# Fitting a minibinder to the loops of an outer membrane protein

A phenylalanine in an acidic loop was the landmark of this site, a large nonpolar ring among negative charges. It belonged to a TIGR02001 family outer membrane protein from a Gammaproteobacteria bacterium.

Target sequence: MNKKFVSAWKSAAAGAVLLGGMGAAHGAEVSANVTLATDYSFRGVSQTDREGAIQGGFDVAFDSGLYIGTWSSNVEFGEVSQELDLYIGYAGEINENLSYDVNYVRFEYPGGGSDLDYNEFGASLSFADFTVGLIYSNEYFALDDVSWFYPYVQYSLGLPNEASLDFHVGLSSVDDNSSDDWVSAFGDEEVIDYGVTYTMPFHGVDIGIGIVGTDADGSDGCDKLCELRPILSLSKSL

Starting 82-residue minibinder: MTIFEKRFLAKIYEKFKAVLRRHEDEDADPEEYEEAFRRMFEGVISGEATLEDLRSFLEVMREKYGEDYEEFDRMFRLLDLI

The predicted pose of the binder on its target:
Amino acid sequence: MNKKFVSAWKSAAAGAVLLGGMGAAHGAEVSANVTLATDYSFRGVSQTDREGAIQGGFDVAFDSGLYIGTWSSNVEFGEVSQELDLYIGYAGEINENLSYDVNYVRFEYPGGGSDLDYNEFGASLSFADFTVGLIYSNEYFALDDVSWFYPYVQYSLGLPNEASLDFHVGLSSVDDNSSDDWVSAFGDEEVIDYGVTYTMPFHGVDIGIGIVGTDADGSDGCDKLCELRPILSLSKSL
Amino acid sequence: MTIFEKRFLAKIYEKFKAVLRRHEDEDADPEEYEEAFRRMFEGVISGEATLEDLRSFLEVMREKYGEDYEEFDRMFRLLDLI
């Protein structure tokens, strides 16, 4: 019944690559997940130089709707090789057809020092097979004076044999409130990301086959990291 | 240079500007040092300058602003990650 429930943050962050098996549980429930992926895509942008990733985390969900968790992946950020996320949120049902999630995420990069770490705040509504959400940061990419907004929409289509087809579109919008042009020098102030993922259960694991991309594939330093590309994954919820 | 390495450079620039701001009453023309750094920063992004050029620039600035050695040490650590 709750097999498709995924925290709004993970769903928005992964784009078209969805992690299965996040439990919305009765009582306090501890769950875990692990994924092998051919590419860690984060809002359409490869975090692993289009190379493989091992990902996973732990979650605790309470009957109140409160949840806390961790998630990690390898990354290729120069000499920085690990992302570690810490999050807390609150999710619930407004009625039988409408649910919500509000959350806070701390992104940490062990080995990179605290200067690279940053925060995001998210909120979403789910109704029918749609999810619509907004994520905000006042320190985009750990830069103190850079505000960022990320409206997104997702649609999940159930298929026979417990398979699914999941769609994602998001818009990254940077609002540089400083007099400096350095954000403009590094990329577009608005980037659309999109994807679709086919997920099917197979012998106790989920196989994901997705395509992700952005409209920033011509941007300096983004090119192949941001272009339309396939992603294969194996995921397990524990 | 990837977008992630550019993010490291942007953080270094942010820290350097904070140093300049702390010393604005001492400098005759703080805008000249900020502009020099901006040119170096843009030169590294374009490939007209090297990361070693940027390191040398920051070493000169650390000598000038010696009381901010901890911030320069953080900048050098960030630079080492690129």

That ring was the target's Phe77. The binder met it and the neighboring loops mainly with helix 1, helped by helices 2 and 4. Every structure and binding outcome here came from prediction, and none was measured. Each mutant carried swaps in the binder and was compared with the parent sequence, the best design up to that point.

## Helix 1 and the Leu143 loop

The first mutant changed alanine 10 to histidine and glutamate 14 to aspartate. The takeaway: predicted binding deteriorated. His10 gained a hydrogen bond to the target's Asp181 but lost contact with its Phe186. Asp14, one carbon shorter than glutamate, no longer rested against the target's Leu143 and Asp144 or hydrogen-bonded to the Asp144 backbone. Only the unfavorable pairing of negative charges remained there.

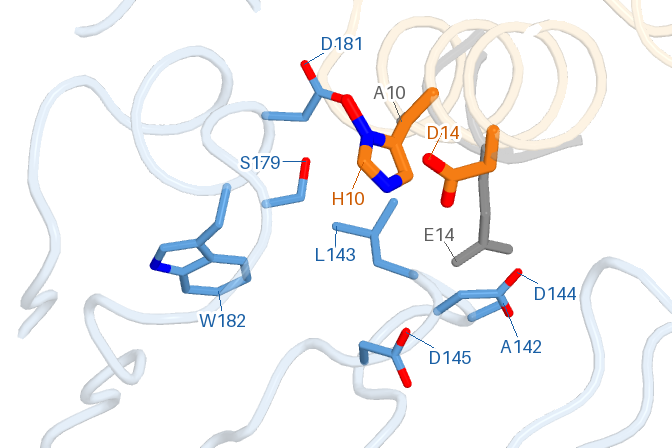
Alanine 10 to histidine and glutamate 14 to aspartate near the target's Leu143, Asp144 and Asp181, with old side chains gray, new ones orange and target residues blue. Dashes in these pictures mark polar contacts in a single prediction; the text goes by what most predictions agree on, which may be fewer bonds.

As far as binding went, threonine 2 to serine with glutamate 14 to alanine was predicted to be detrimental. Position 2 only grazed the target's Gly221 either way. Ala14 removed the repulsion with the target's Asp144, but also the packing and hydrogen bond, which suggested that reach mattered here.

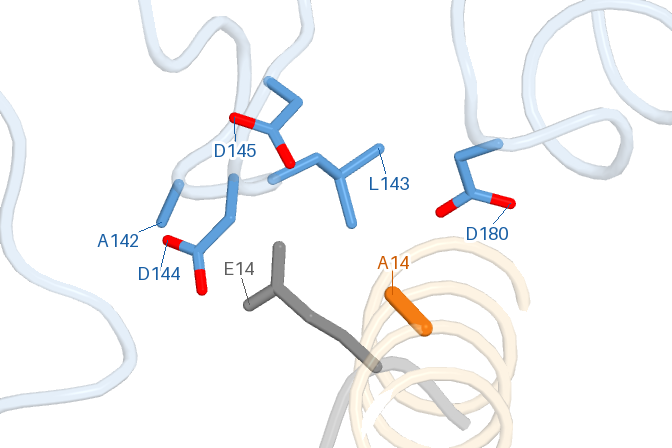
Glutamate 14 to alanine beside the target's Leu143 and Asp144.

## The patch around Phe77 and Leu116

Phenylalanine 8 to leucine with leucine 78 to asparagine, modelled against the target, gave a large loss in affinity. The binder could not be placed reliably. Both original side chains had leaned on the target's Leu116, so shrinking one and making the other polar may have undone a shared hydrophobic patch.

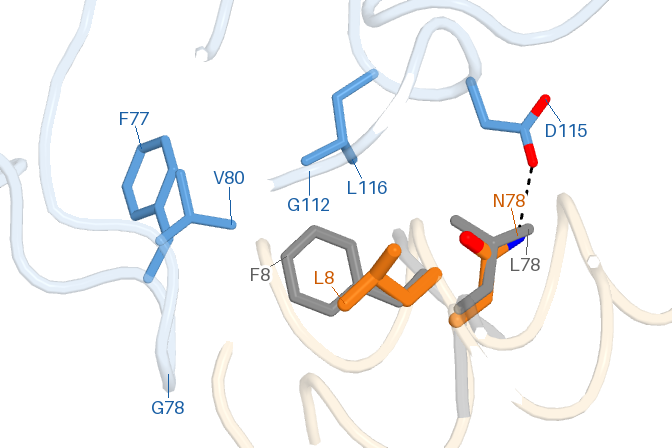
Phenylalanine 8 to leucine and leucine 78 to asparagine near the target's Phe77, Asp115 and Leu116.

Here's what phenylalanine 8 to isoleucine and glutamate 14 to aspartate did: they sharply lowered predicted affinity. Ile8 lost the target's Phe77 and only brushed its Leu116, while Asp14 again failed to make the backbone hydrogen bond. Two parts of the interface loosened together, so neither swap could take the blame alone.

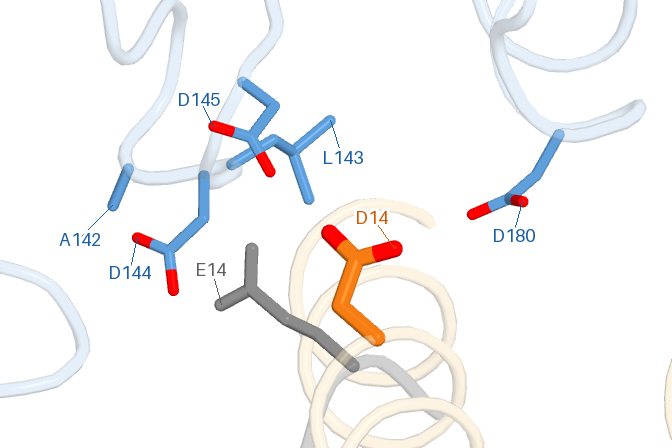
Glutamate 14 to aspartate beside the target's Leu143 and Asp144.

For glutamate 34 to aspartate with leucine 78 to aspartate, the takeaway was that computed binding deteriorated badly. No dependable complex emerged. Position 34, in helix 2, had sat near the target's Asp180 and stayed negative. Leu78, in helix 4, had covered the target's Asp115 and Leu116, where a carboxylate would probably suit neither neighbor.

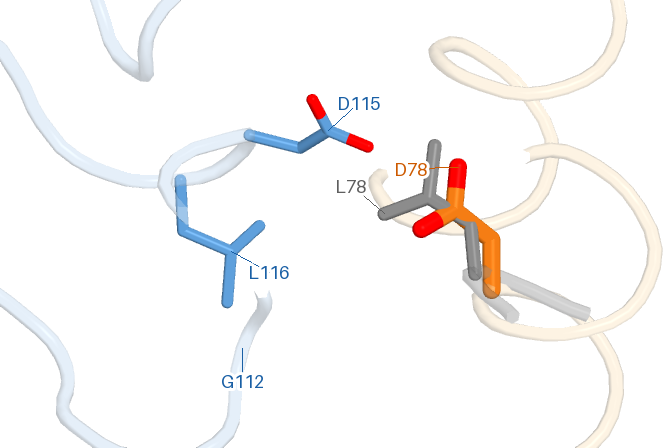
Leucine 78 to aspartate near the target's Asp115 and Leu116.

Phenylalanine 8 to arginine with lysine 11 to alanine was, by prediction, highly detrimental, leaving the binder's position uncertain. Arginine put a charge where the ring had met the target's Phe77 and Leu116. Alanine removed a side chain that had hydrogen-bonded to the target's Ala142 backbone and formed a salt bridge with its Asp144.

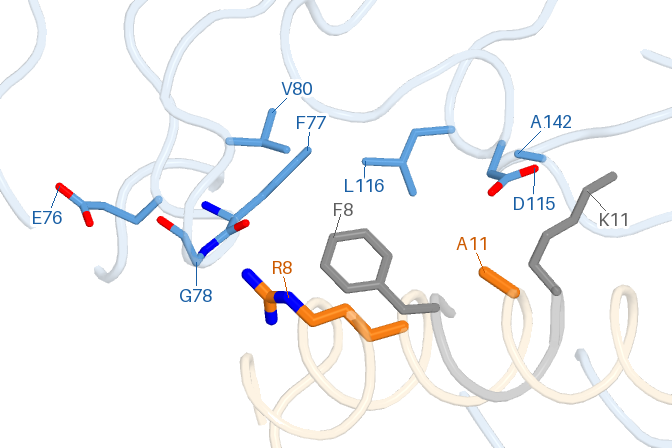
Phenylalanine 8 to arginine and lysine 11 to alanine near the target's Phe77, Leu116 and Ala142.

## Around Asp181 and across to Ser46

Lysine 11 to asparagine with phenylalanine 41 to arginine brought a modelled loss in affinity. Asn11 hydrogen-bonded to the backbone of the target's Asp115 and Ala142, and Arg41 formed a salt bridge with its Asp181. But the lysine's packing and salt bridge disappeared, and the binder's Glu14 let go of the target's Asp144. The new polar bonds apparently did not compensate.

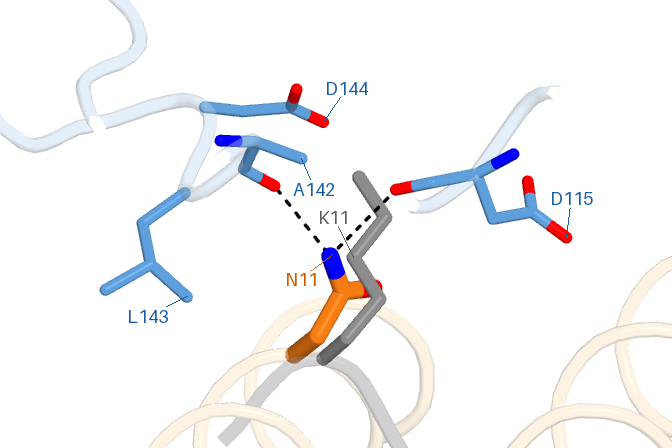
Lysine 11 to asparagine among the target's Asp115, Ala142 and Asp144.

Changing glutamate 5 to leucine and alanine 10 to glutamate greatly lowered expected affinity. Leu5 lost a faint contact with the target's Gly78. Glu10 kept the target's Leu143 but lost its Phe186, as histidine had, hinting that this nonpolar spot preferred a small residue.

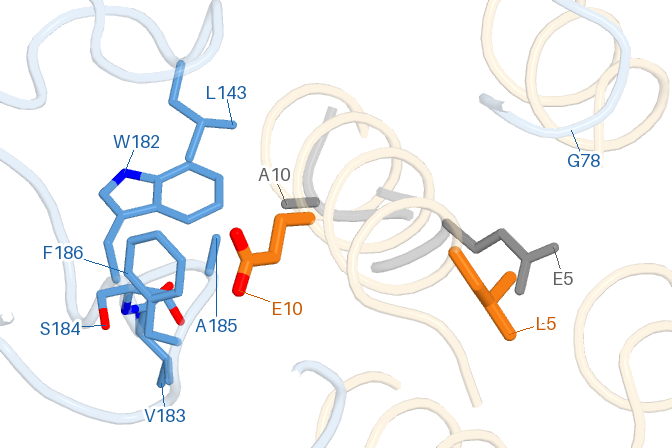
Alanine 10 to glutamate and glutamate 5 to leucine, with the target's Gly78, Leu143 and Phe186.

The takeaway for phenylalanine 4 to histidine with glutamate 42 to phenylalanine: predicted binding improved. His4 still lay against the target's Gln47 and Phe77, and its polar ring added a hydrogen bond to the Ser46 backbone, something phenylalanine's ring cannot do. Phe42 reached the target's Asp181, where glutamate had made no lasting contact. Either could have helped, and both swaps entered the parent sequence.

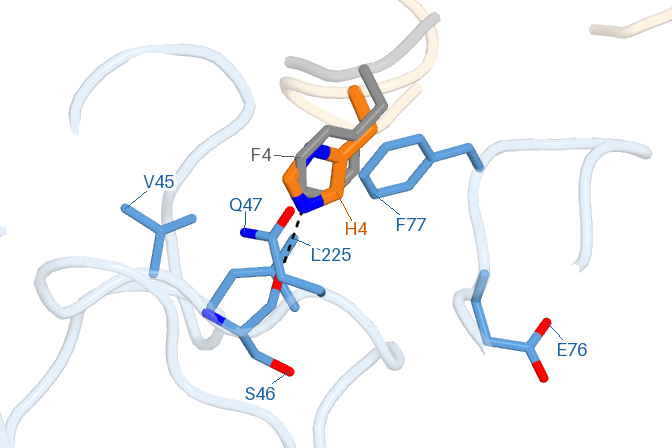
Phenylalanine 4 to histidine beside the target's Ser46, Gln47 and Phe77.

## Both ends of the binder

For binding, leucine 78 to valine with aspartate 80 to histidine was computed to be detrimental. The shorter valine lost leucine's contact with the target's Asp115, while position 80 merely skimmed the target's Glu79 in both versions. Being hydrophobic was seemingly not enough at position 78 without the length.

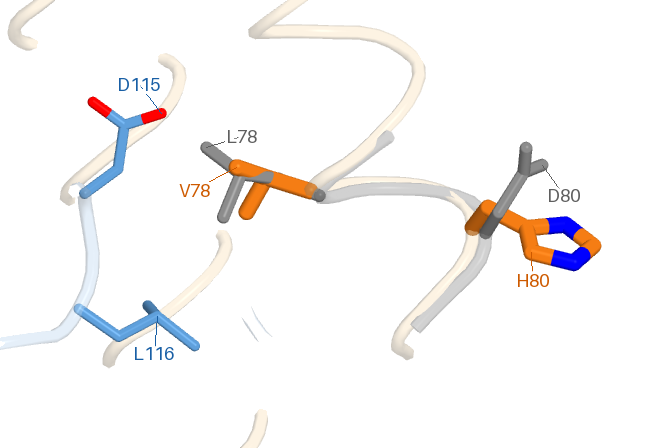
Leucine 78 to valine and aspartate 80 to histidine, with the target's Asp115 and Leu116.

Lysine 6 to proline with lysine 11 to leucine showed a steep loss in predicted affinity and no trustworthy binding arrangement. The lysines had hydrogen-bonded to the target's backbone at Asp220 and Ala142, respectively. Neither new side chain could do that, and proline may also have distorted helix 1.

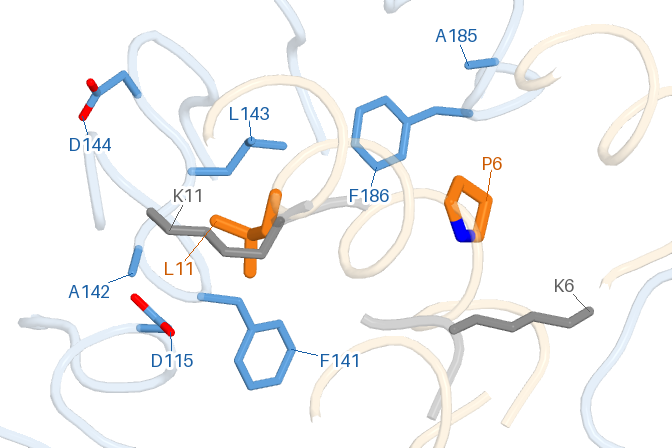
Lysine 11 to leucine and lysine 6 to proline near the target's Asp115, Ala142 and Phe186.

Threonine 2 to aspartate and tyrosine 13 to phenylalanine kept modelled affinity about the same. Asp2 touched the target's Leu225 as threonine had. Phe13 gave up tyrosine's contact with the target's Trp182, which was perhaps dispensable. The parent sequence stayed unchanged.

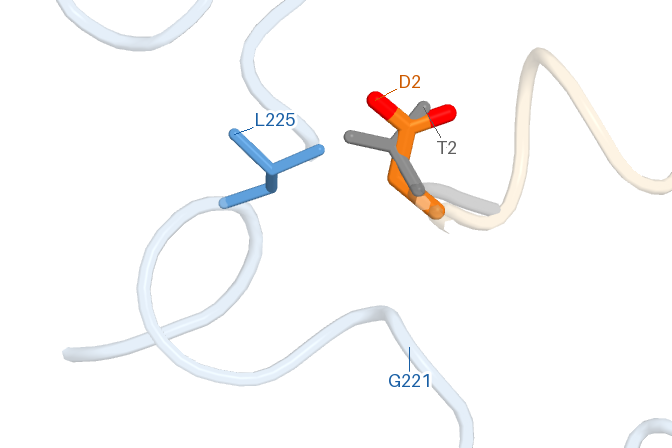
Threonine 2 to aspartate near the target's Gly221 and Leu225.

## Along the face of helix 1

With histidine 4 to phenylalanine and glutamate 14 to arginine, predicted binding deteriorated severely. Phe4 gained the target's Phe141 but gave up the Ser46 hydrogen bond. Arg14 kept the bond to the target's Asp144 backbone and reached its Asp176 and Ser178, yet stopped packing against Leu143 and Asp144. The binder's Ala10 also lost the target's Leu143, so close fit may have mattered more than an extra salt bridge.

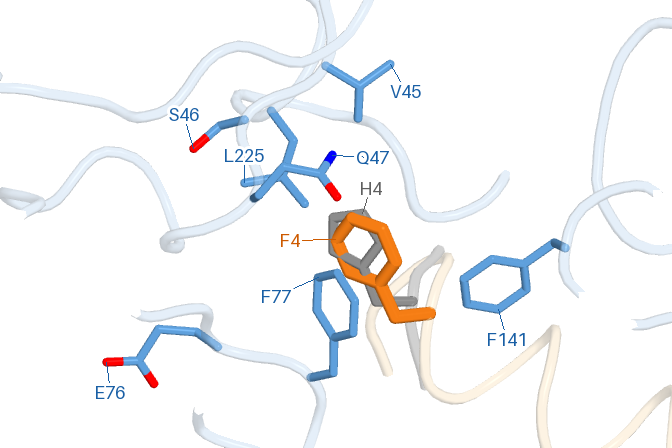
Histidine 4 to phenylalanine among the target's Ser46, Phe77 and Phe141.

Histidine 4 to isoleucine with phenylalanine 8 to glutamine was expected to be very detrimental, and the complex could not be modelled with confidence. Both rings that had met the target's Phe77 were gone. Isoleucine's side chain could not hydrogen-bond to the target's Ser46, and glutamine was probably too polar for its Leu116.

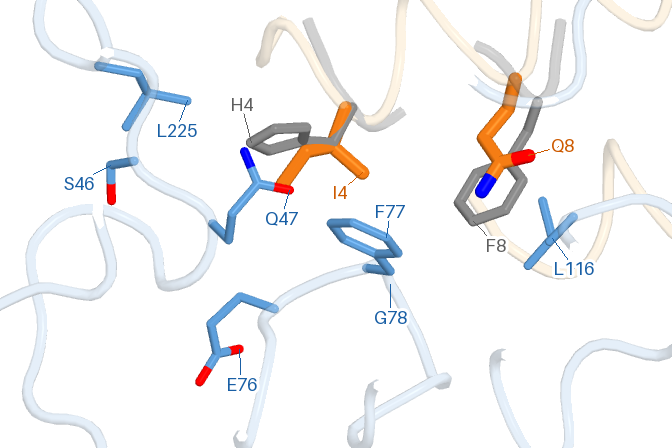
Histidine 4 to isoleucine and phenylalanine 8 to glutamine around the target's Ser46, Phe77 and Leu116.

Isoleucine 3 to glutamine with phenylalanine 42 to leucine produced essentially no change in computed affinity. Gln3 lost the packing against the target's Gly221 and Cys222 but kept the backbone hydrogen bond to Gly221. Leu42 lost the target's Asp181. Neither side-chain contact looked essential, and the parent sequence was retained.

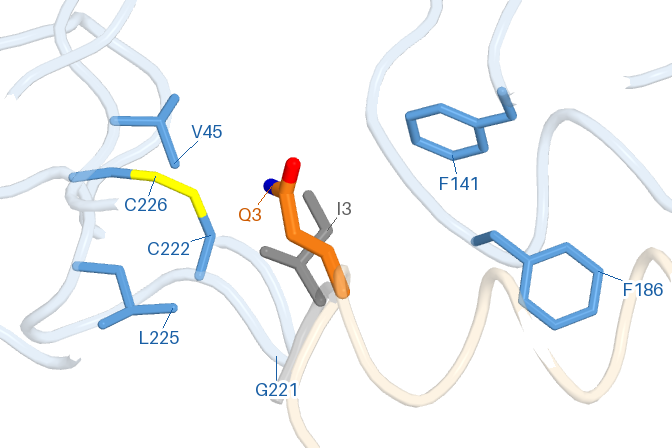
Isoleucine 3 to glutamine near the target's Gly221 and Cys222.

Pairing isoleucine 3 to glutamine with arginine 7 to tyrosine lowered predicted affinity drastically, with no reliable placement. Since Gln3 had just been tolerated, suspicion fell on Tyr7. Arginine's flexible chain had lain against the target's Phe141 and Phe186, where a rigid ring may not have fitted.

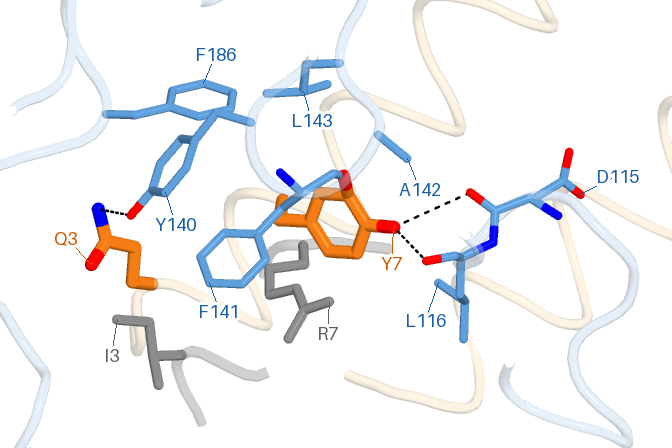
Arginine 7 to tyrosine and isoleucine 3 to glutamine, with the target's Phe141 and Phe186.

For phenylalanine 8 to isoleucine with glutamate 14 to glutamine, the takeaway was that modelled binding improved. Gln14 kept glutamate's packing and its hydrogen bond to the target's Asp144 backbone, without the repelling charge. The binder's Lys11 also regained its salt bridge to that aspartate. Ile8 held the target's Leu116 but lost Phe77 and Val80. Ile8 had fared poorly beside Asp14, which pointed toward glutamine as the helpful swap, although the parent sequence had also changed since then. Both swaps were carried forward.

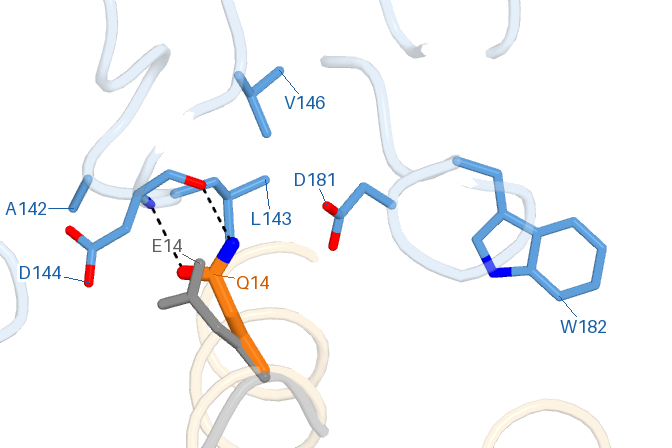
Glutamate 14 to glutamine beside the target's Leu143 and Asp144.

Arginine 7 to isoleucine with leucine 78 to alanine was predicted to be strongly detrimental. Ile7 kept the target's Phe141 and added Phe186, but Ala78 lost both Asp115 and Leu116. The binder's His4 also moved its hydrogen bond from the target's Ser46 to Gln47. The gap at position 78 was a plausible cause, in line with every other replacement there.

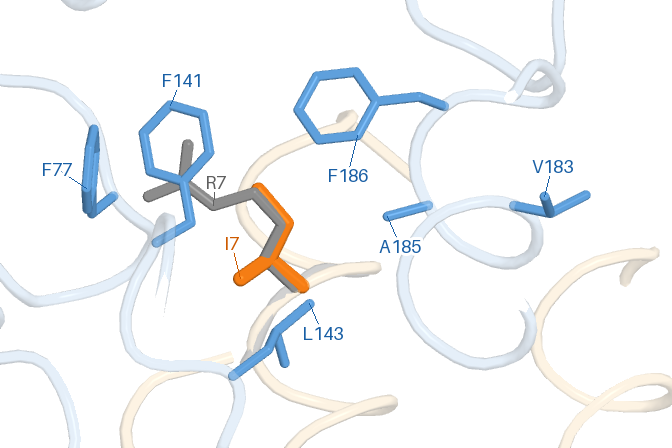
Arginine 7 to isoleucine near the target's Phe141 and Phe186.

## What this target wants

The best design carried His4, Ile8, Gln14 and Phe42. It was predicted to bind better than the starting design, with a confidently modelled interface.

Final sequence: MTIHEKRILAKIYQKFKAVLRRHEDEDADPEEYEEAFRRMFFGVISGEATLEDLRSFLEVMREKYGEDYEEFDRMFRLLDLI

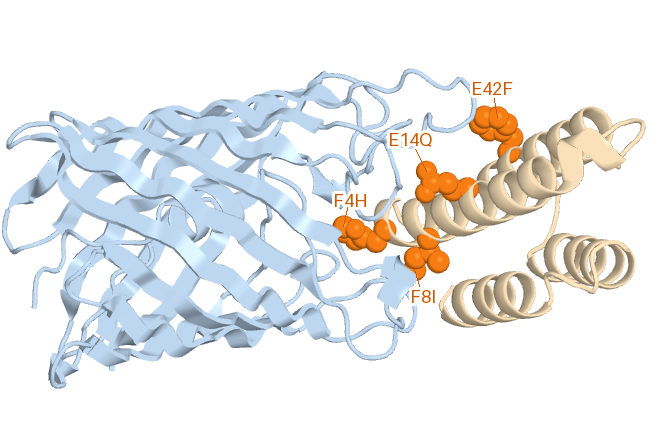
The final complex, with the target pale blue, the binder pale orange and side chains that differ from the start as orange spheres.

Because the swaps came in pairs, the preferences at individual positions were inferences. Along helix 1, the predictions favored histidine at 4, against the target's Ser46 and Phe77, and arginine at 7, against its Phe141. They favored a hydrophobic residue at 8 for the target's Leu116, and a small one at 10 for its Leu143. Facing the target's Asp144, they favored lysine at 11 and neutral, full-length glutamine at 14. In helix 4, leucine at 78 covered the target's Asp115 and Leu116.

Binder positions 2, 3, 13 and 42 looked more forgiving. The predictions argued against shortening positions 14 or 78, replacing Lys11, putting polar groups against the target's Leu116, or trading close packing for a new salt bridge.